# Design review: an antibody Fv against cytochrome c

The target is cytochrome c from Bacteroidota, possibly a single domain of it: MERGAIIYKDFCNQCHRPTGKGIGRSFPPLAGSDYLMNKRTESIRGVKYGQQGEIVVNGKIYNGVMAPMGLSDQEVVDVMNYVMNSWGNEQDEIVTLEEVSSITKE

The starting Fv, numbered sequentially along each chain: VH: QVQLVQSGAEVKKPGASVKVSCKASGYTFSKHAIHWVRQAPGQGLEWMGWIIPQIGQTNYAQKVQGRVTMTADTSTSTAYMDLRSLRSDDTAVYYCARQNDETGIDVWGQGTTVTVSS VL: DIVMTQTPLSLSVTPGQPASISCKSSQSLVDDFGRTLLYWYLQKPGQPPQLLIYEASKRYSGVPDRFSGSGSGTDFTLKISRVEAEDVGIYYCMQYFDLPITFGQGTKVEIK

Here is the predicted structure of the unmutated complex.
Amino acid sequence: MERGAIIYKDFCNQCHRPTGKGIGRSFPPLAGSDYLMNKRTESIRGVKYGQQGEIVVNGKIYNGVMAPMGLSDQEVVDVMNYVMNSWGNEQDEIVTLEEVSSITKE
Amino acid sequence: QVQLVQSGAEVKKPGASVKVSCKASGYTFSKHAIHWVRQAPGQGLEWMGWIIPQIGQTNYAQKVQGRVTMTADTSTSTAYMDLRSLRSDDTAVYYCARQNDETGIDVWGQGTTVTVSS
Amino acid sequence: DIVMTQTPLSLSVTPGQPASISCKSSQSLVDDFGRTLLYWYLQKPGQPPQLLIYEASKRYSGVPDRFSGSGSGTDFTLKISRVEAEDVGIYYCMQYFDLPITFGQGTKVEIK
Repeated sequence: MERGAIIYKDFCNQCHRPTGKGIGRSFPPLAGSDYLMNKRTESIRGVKYGQQGEIVVNGKIYNGVMAPMGLSDQEVVDVMNYVMNSWGNEQDEIVTLEEVSSITKE
Repeated sequence: QVQLVQSGAEVKKPGASVKVSCKASGYTFSKHAIHWVRQAPGQGLEWMGWIIPQIGQTNYAQKVQGRVTMTADTSTSTAYMDLRSLRSDDTAVYYCARQNDETGIDVWGQGTTVTVSS
Repeated sequence: DIVMTQTPLSLSVTPGQPASISCKSSQSLVDDFGRTLLYWYLQKPGQPPQLLIYEASKRYSGVPDRFSGSGSGTDFTLKISRVEAEDVGIYYCMQYFDLPITFGQGTKVEIK
């Protein structure tokens, strides 16, 4: 969790904000996000490889671009476990290195 | 102290390009977004876009989309704004400004006057 | 784009008297988490803008307590309890609820 918090502050904080609340319709919230918790594989793929195209988060449409951040698979594990267990989010299963390593750009 | 120091005034002809620099000191440059805001003579403030130096993410205002490129060099703690295909209505003072987590946009550079005239 | 509308556009004040500036947004600036993302700036003659108030009502470090911000949703007010000569300049409201960031037209405050 400490490692994930550092990665979040360094790479995610400016867009998704310190408490995961996002920016209007430009950057979706992570705090209380149905997309983050229900579209786990898609969320991990977005962090690994970047994301573009339309998504729906908590009933609102977002169509921005998130650049790939150059994180290692372990750094993706650390930050995903951090955001999925922060701001009232609670994951059922921890994100593992095997899971992250198996996710392709596809 | 947190400080943003910008490059000097520029005089350009229509169709040319200008690149304004913004050198940061007194804080960890890579961890704070840099916004660019311009002000035409006698007019209000207009947001042009921002860059997140750590990852190179940018968003641009629609009015300048396609003509502007914002970059950052973390090794020199310097942000750049390159505006191409200049028109007379691009005459303005151009400011860079730092984003802070709590307070929003809190520190501004001194401004760079760009004059576009034929 | 969120349109920010300031009134009045110009204000002439006797020193020591109060001043009040209104800012209206074209949509609510309150996010799903209760933050009101409205900011006030002063641009003194020949200077860049300086932050006065963040999140509608919070004074930035070093800003005198004669400056206060209020309002919620779409209607916001900046008040100066006693205008001093150093308060002369153009005041802008700004929203950072969403990108693009937008500003009001500005309110020029002068001493008469």

All structures and binding changes described here are computed predictions, and none has been checked by measurement.

## 1. VL D31F and VL R35Q

Carrying VL D31F and VL R35Q, the binder is predicted to hold the target more weakly than the starting design does. In CDR-L1, VL D31 has no steady target contact, while VL R35 rests against target K21, close to the like charges of that lysine and target R17. Glutamine should ease the repulsion, but the variant cannot be placed reliably, so contacts do not explain the loss. The starting design remains the running best.

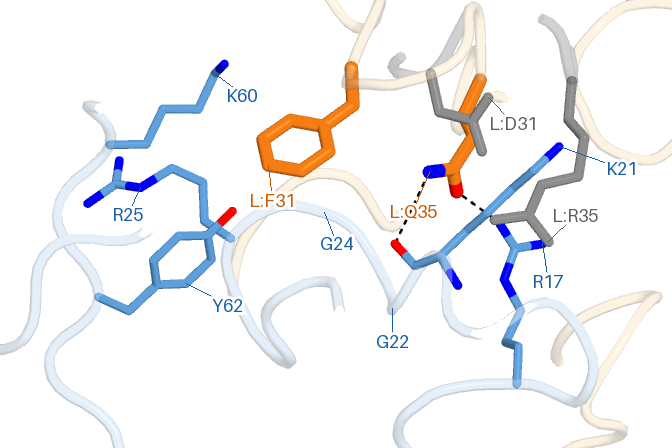
VL R35Q and VL D31F, with old side chains in gray, new ones in orange, and target residues including R17, K21 and K60 in blue. The close-ups each come from a single predicted structure, whose polar contacts are dashed; only those that persist from model to model count as bonds in the text.

## 2. VH D101Y and VL D98L

With VH D101Y and VL D98L, affinity for the target will probably decrease. VH D101 in CDR-H3 hydrogen-bonds to target N13 and Q14, and VL D98 in CDR-L3 to target S26 and the backbone of target R25. The variant has no dependable binding geometry. Replacing these carboxylates plausibly disrupts the bonds, though neither edit can be blamed alone. Both are dropped.

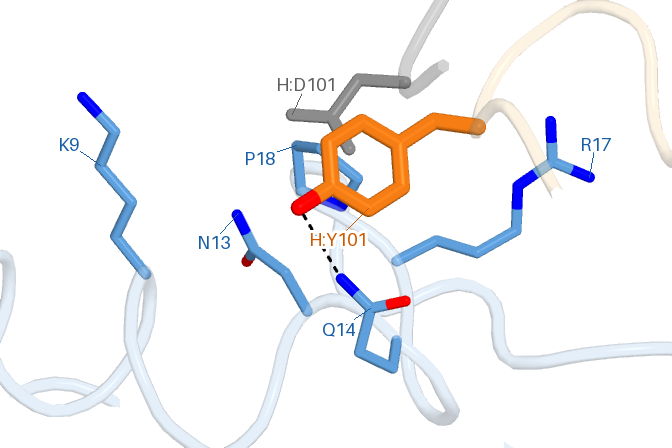
VH D101Y with target N13, Q14, R17 and P18.

## 3. VH A33V and VL D32N

Engineered into the running best, VH A33V and VL D32N loosen predicted binding greatly. VH A33 in CDR-H1 bonds through its backbone to target Q14, and VL D32 in CDR-L1 forms a salt bridge with target K60. Asparagine removes that charge, and branched valine may crowd its neighbours, but the modelled complex is too uncertain to confirm either idea. Neither edit is kept.

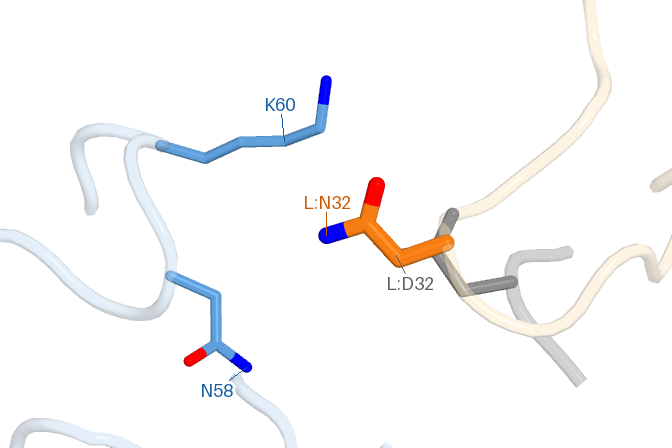
VL D32N with target N58 and K60.

## 4. VH I52F and VL L37F

Under VH I52F and VL L37F, computed binding to the target is improved. In CDR-H2, VH I52 touches only target Q14, whereas phenylalanine also reaches target F11. In CDR-L1, VL L37 has no lasting contact, whereas phenylalanine lies against target I23 and G24. Both rings appear to fill spare room, and their contributions cannot be separated.

Elsewhere, VH D101 gains a salt bridge with target R17, while VH Q99 loses a hydrogen bond to target Q14. This design becomes the running best.

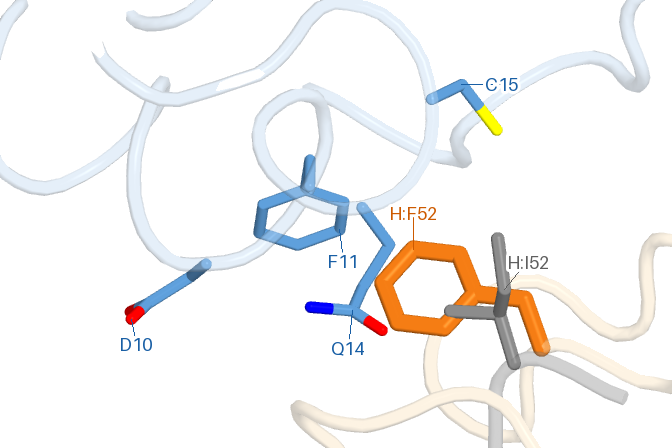
VH I52F with target D10, F11, Q14 and C15.

## 5. VL D32L

Once VL D32L is introduced, binding is expected to fall far below that of the running best. Leucine cannot replace the aspartate's salt bridge with target K60, and no trustworthy arrangement of the complex emerges. This single edit isolates the position and, together with design 3, suggests that the negative charge matters. VL D32 stays.

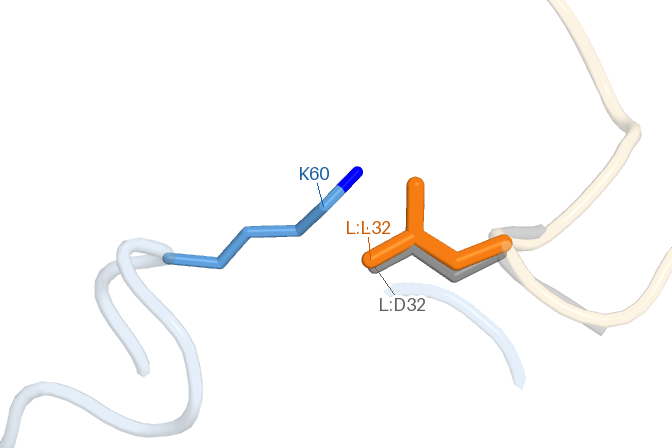
VL D32L, laid onto the earlier design's pose, with target K60.

## 6. VL Y96F and VL D98K

Carrying VL Y96F and VL D98K, the binder forms a modelled interaction that roughly matches that of the running best. Either ring at VL 96 in CDR-L3 sits against target I23, so the hydroxyl seems dispensable. Lysine at VL 98 gives up the aspartate's contact with target R25 and hydrogen bond to target S26, and only grazes the latter. The salt bridge from VH D101 to target R17 also goes, with little net effect. The running best is unchanged.

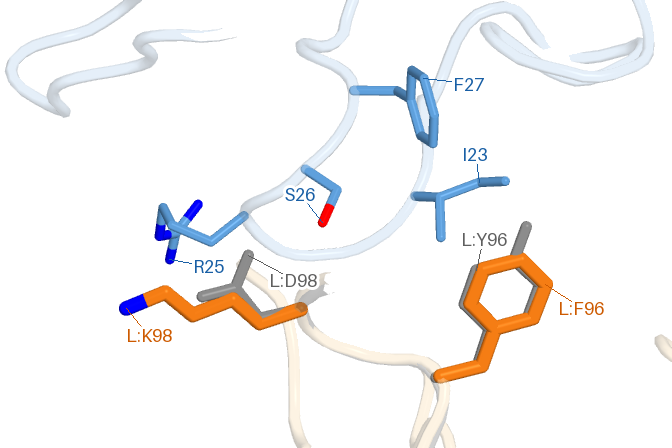
VL Y96F and VL D98K with target I23, R25, S26 and F27.

## 7. VH N100E and VH D101S

With VH N100E and VH D101S, affinity will probably stay about where it is. VH N100 bonds through its backbone to target R17, while glutamate merely brushes target Q14. Serine at VH 101 keeps the backbone bond to target R17 and the contact with target P18, but loses the salt bridge and the hydrogen bonds to target N13 and Q14. The contacts do not explain why this costs so little. Neither edit goes forward.

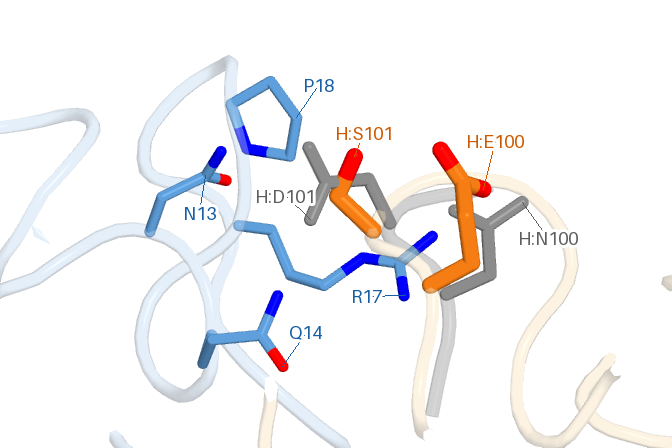
VH D101S and VH N100E with target N13, Q14, R17 and P18.

## 8. VL R35I

Engineered into the running best, VL R35I tightens predicted binding. The arginine hydrogen-bonds to the backbone of target K21 and G22. Isoleucine forfeits those bonds but still leans on target K21. Meanwhile, target R17 switches its salt bridge from VH D101 to VL E55 in CDR-L2.

A nonpolar side chain plausibly suits this basic patch, meeting the lysine's hydrocarbon stem without repelling its charge. Design 1 also removes the arginine, but its second edit clouds the comparison. VL I35 joins the running best.

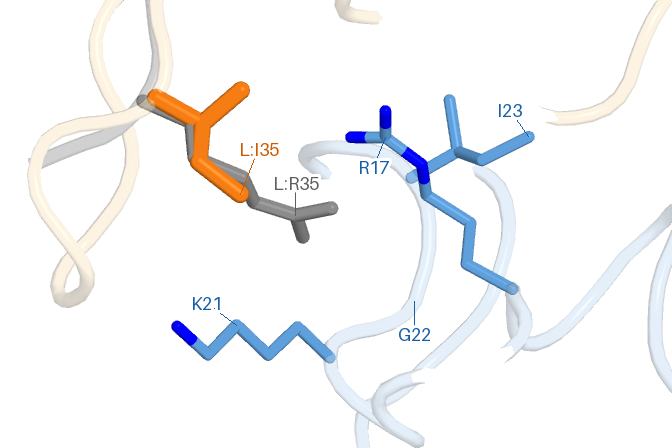
VL R35I with target R17, K21, G22 and I23.

## 9. VH H32F and VH Q54R

Under VH H32F and VH Q54R, predicted binding is essentially preserved. Phenylalanine at VH 32 in CDR-H1 firms up the histidine's glancing contact with target Q14. Arginine at VH 54 in CDR-H2 keeps the glutamine's contact with target F11 but loses target D10, forming no salt bridge despite the opposite charges. Gain and loss may cancel, and both edits are left out.

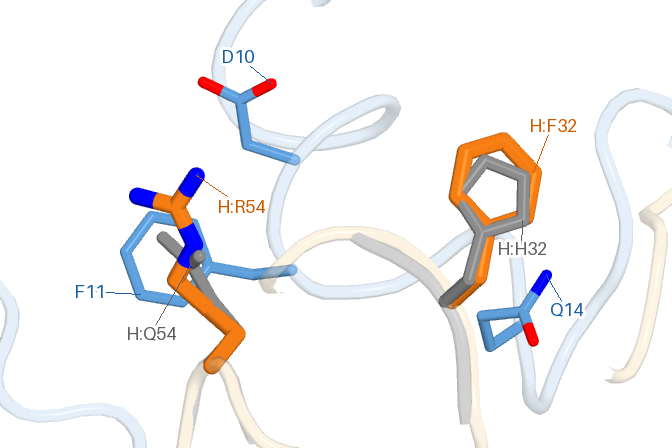
VH Q54R and VH H32F with target D10, F11 and Q14.

## 10. VH K31L and VH A33M

Once VH K31L and VH A33M are in place, binding is expected to increase relative to the running best. In CDR-H1, leucine trades the lysine's salt bridge with target D10 for simple packing. Methionine keeps the alanine's backbone bond to target Q14 and also nestles against that residue. VH Q54 gains a hydrogen bond to the backbone of target D10, and VH D101 recovers its backbone bond to target R17.

Closer packing may outweigh the lost charge pair, although neither edit is tested alone. Both enter the running best.

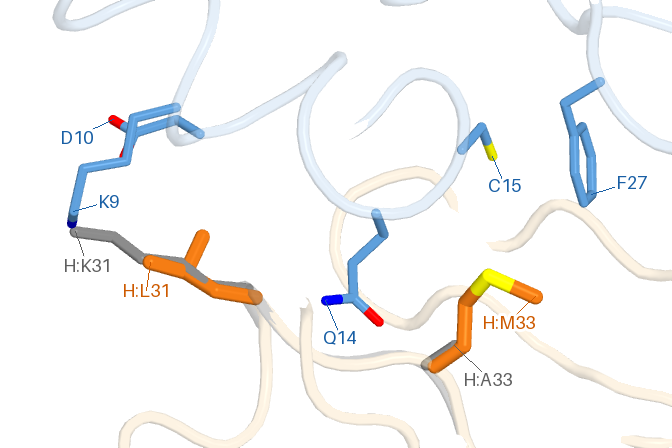
VH K31L and VH A33M with target D10, Q14, C15 and F27.

## 11. VH Q57L and VL D98E

Carrying VH Q57L and VL D98E, the binder forms a weaker computed interaction than the running best. VH Q57 in CDR-H2 hydrogen-bonds to the backbone of target V65 and A67. Leucine still touches target A67 but has no amide to make those bonds. Glutamate at VL 98 only skims target R25 and S26, where aspartate rests on target R25. Since design 6 tolerates a change at VL 98, the lost amide is the likelier cause. Both edits are dropped.

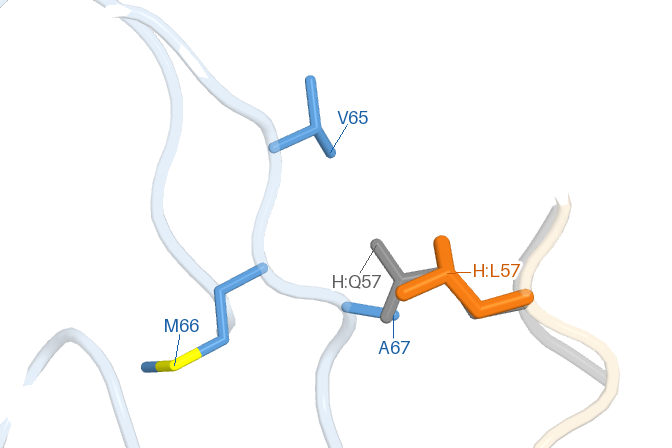
VH Q57L with target V65, M66 and A67.

## 12. VH M33Q and VL F37W

With VH M33Q and VL F37W, affinity will probably drop sharply. Glutamine loses the methionine's packing and backbone bond at target Q14, leaving only faint contacts. Tryptophan keeps the phenylalanine's contacts with target I23 and G24 and adds target R17, but VL I35 loses touch with target K21. Poorer fit at VH 33, crowding in CDR-L1, or both could be responsible. The running best stands.

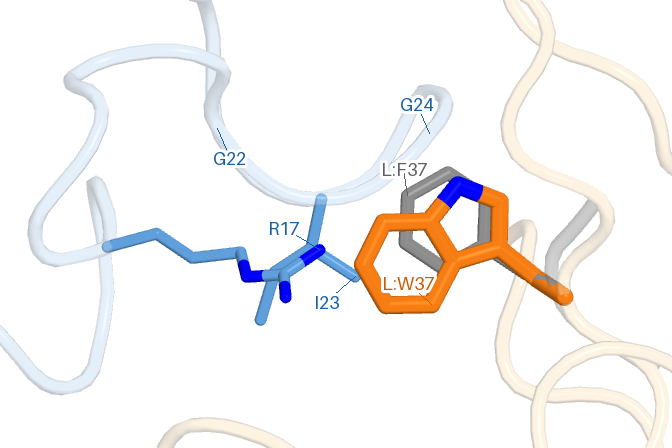
VL F37W with target R17, G22, I23 and G24.

## 13. VH Q57W and VL Y96V

Engineered into the running best, VH Q57W and VL Y96V loosen modelled binding. Tryptophan spreads over target V65, M66 and A67 without the glutamine's bonds to their backbone. Valine scarcely reaches target I23, on which the tyrosine rests, and VH W50 loses contact with target F27. As in design 11, packing seems a poor substitute for hydrogen bonds at VH 57, though the valine may share the blame. Neither edit is kept.

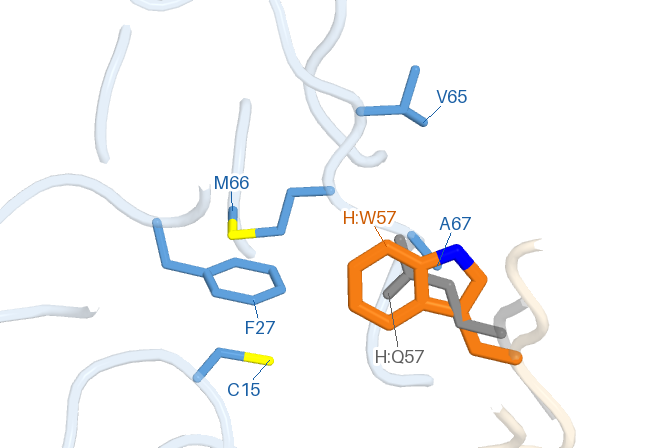
VH Q57W with target F27, V65, M66 and A67.

## 14. VL Y96R

Under VL Y96R, predicted binding is roughly preserved. Arginine exchanges the tyrosine's packing against target I23 for marginal contact with target I23 and S26, and the backbone bonds from VH D101 and VH E102 to target R17 disappear. An aromatic ring therefore appears optional here. With no clear gain, VL Y96 stays.

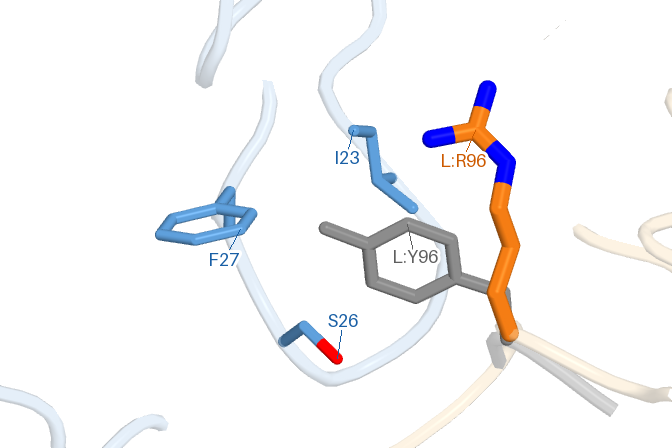
VL Y96R with target I23, S26 and F27.

## 15. VH D101F

Once VH D101F is introduced, binding is expected to decrease relative to the running best. Phenylalanine retains the backbone bond to target R17 and the contact with target P18, but loses the aspartate's bonds to target N13 and Q14. VH E102 also loses its backbone bond to target R17. Serine lacks the same side-chain bonds without evident cost in design 7, so aromatic bulk may be the problem, which also fits design 2. The edit is dropped.

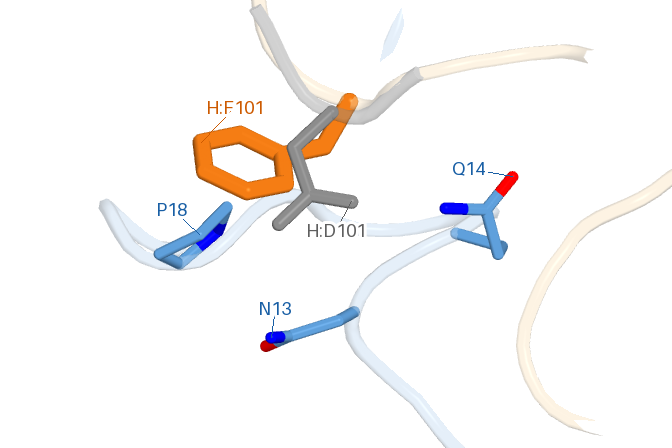
VH D101F with target N13, Q14 and P18.

## The resulting design

Design 10 is the overall best, with predicted binding far better than the start and a moderately confident modelled interface. It carries VH K31L, VH A33M, VH I52F, VL R35I and VL L37F.

Its sequence: VH: QVQLVQSGAEVKKPGASVKVSCKASGYTFSLHMIHWVRQAPGQGLEWMGWIFPQIGQTNYAQKVQGRVTMTADTSTSTAYMDLRSLRSDDTAVYYCARQNDETGIDVWGQGTTVTVSS VL: DIVMTQTPLSLSVTPGQPASISCKSSQSLVDDFGITFLYWYLQKPGQPPQLLIYEASKRYSGVPDRFSGSGSGTDFTLKISRVEAEDVGIYYCMQYFDLPITFGQGTKVEIK

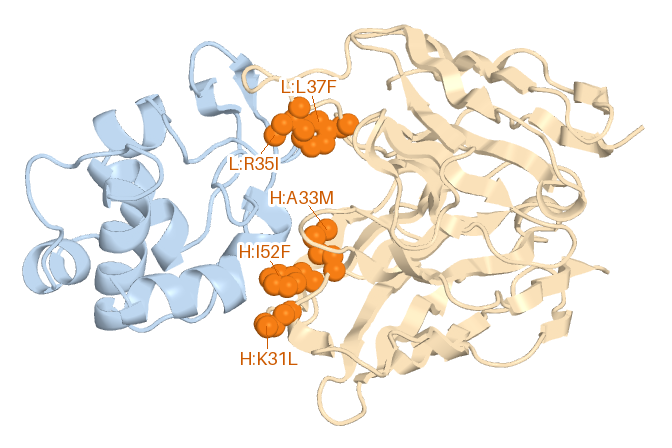
The whole final complex, with the target in pale blue, the binder in pale orange, and side chains that differ from the start as orange spheres.

## What this target wants from a binder

The predictions favor aspartate at VL 32 facing target K60, and nonpolar isoleucine over arginine at VL 35 beside target K21. Single edits support both. On evidence from paired edits, they also favor hydrophobic packing around target D10, F11 and Q14 from VH L31, VH M33 and VH F52, a phenylalanine at VL 37 over target I23 and G24, and a glutamine at VH 57 bonding to the backbone of target V65 and A67. VH 101 appears to suit a small polar side chain, while VL 96 and VL 98 tolerate some changes.

The predictions argue against removing the charge at VL 32 or placing an aromatic ring at VH 101. With less certainty about the cause, they also disfavor hydrophobic replacements at VH 57, and glutamine at VH 33 combined with tryptophan at VL 37.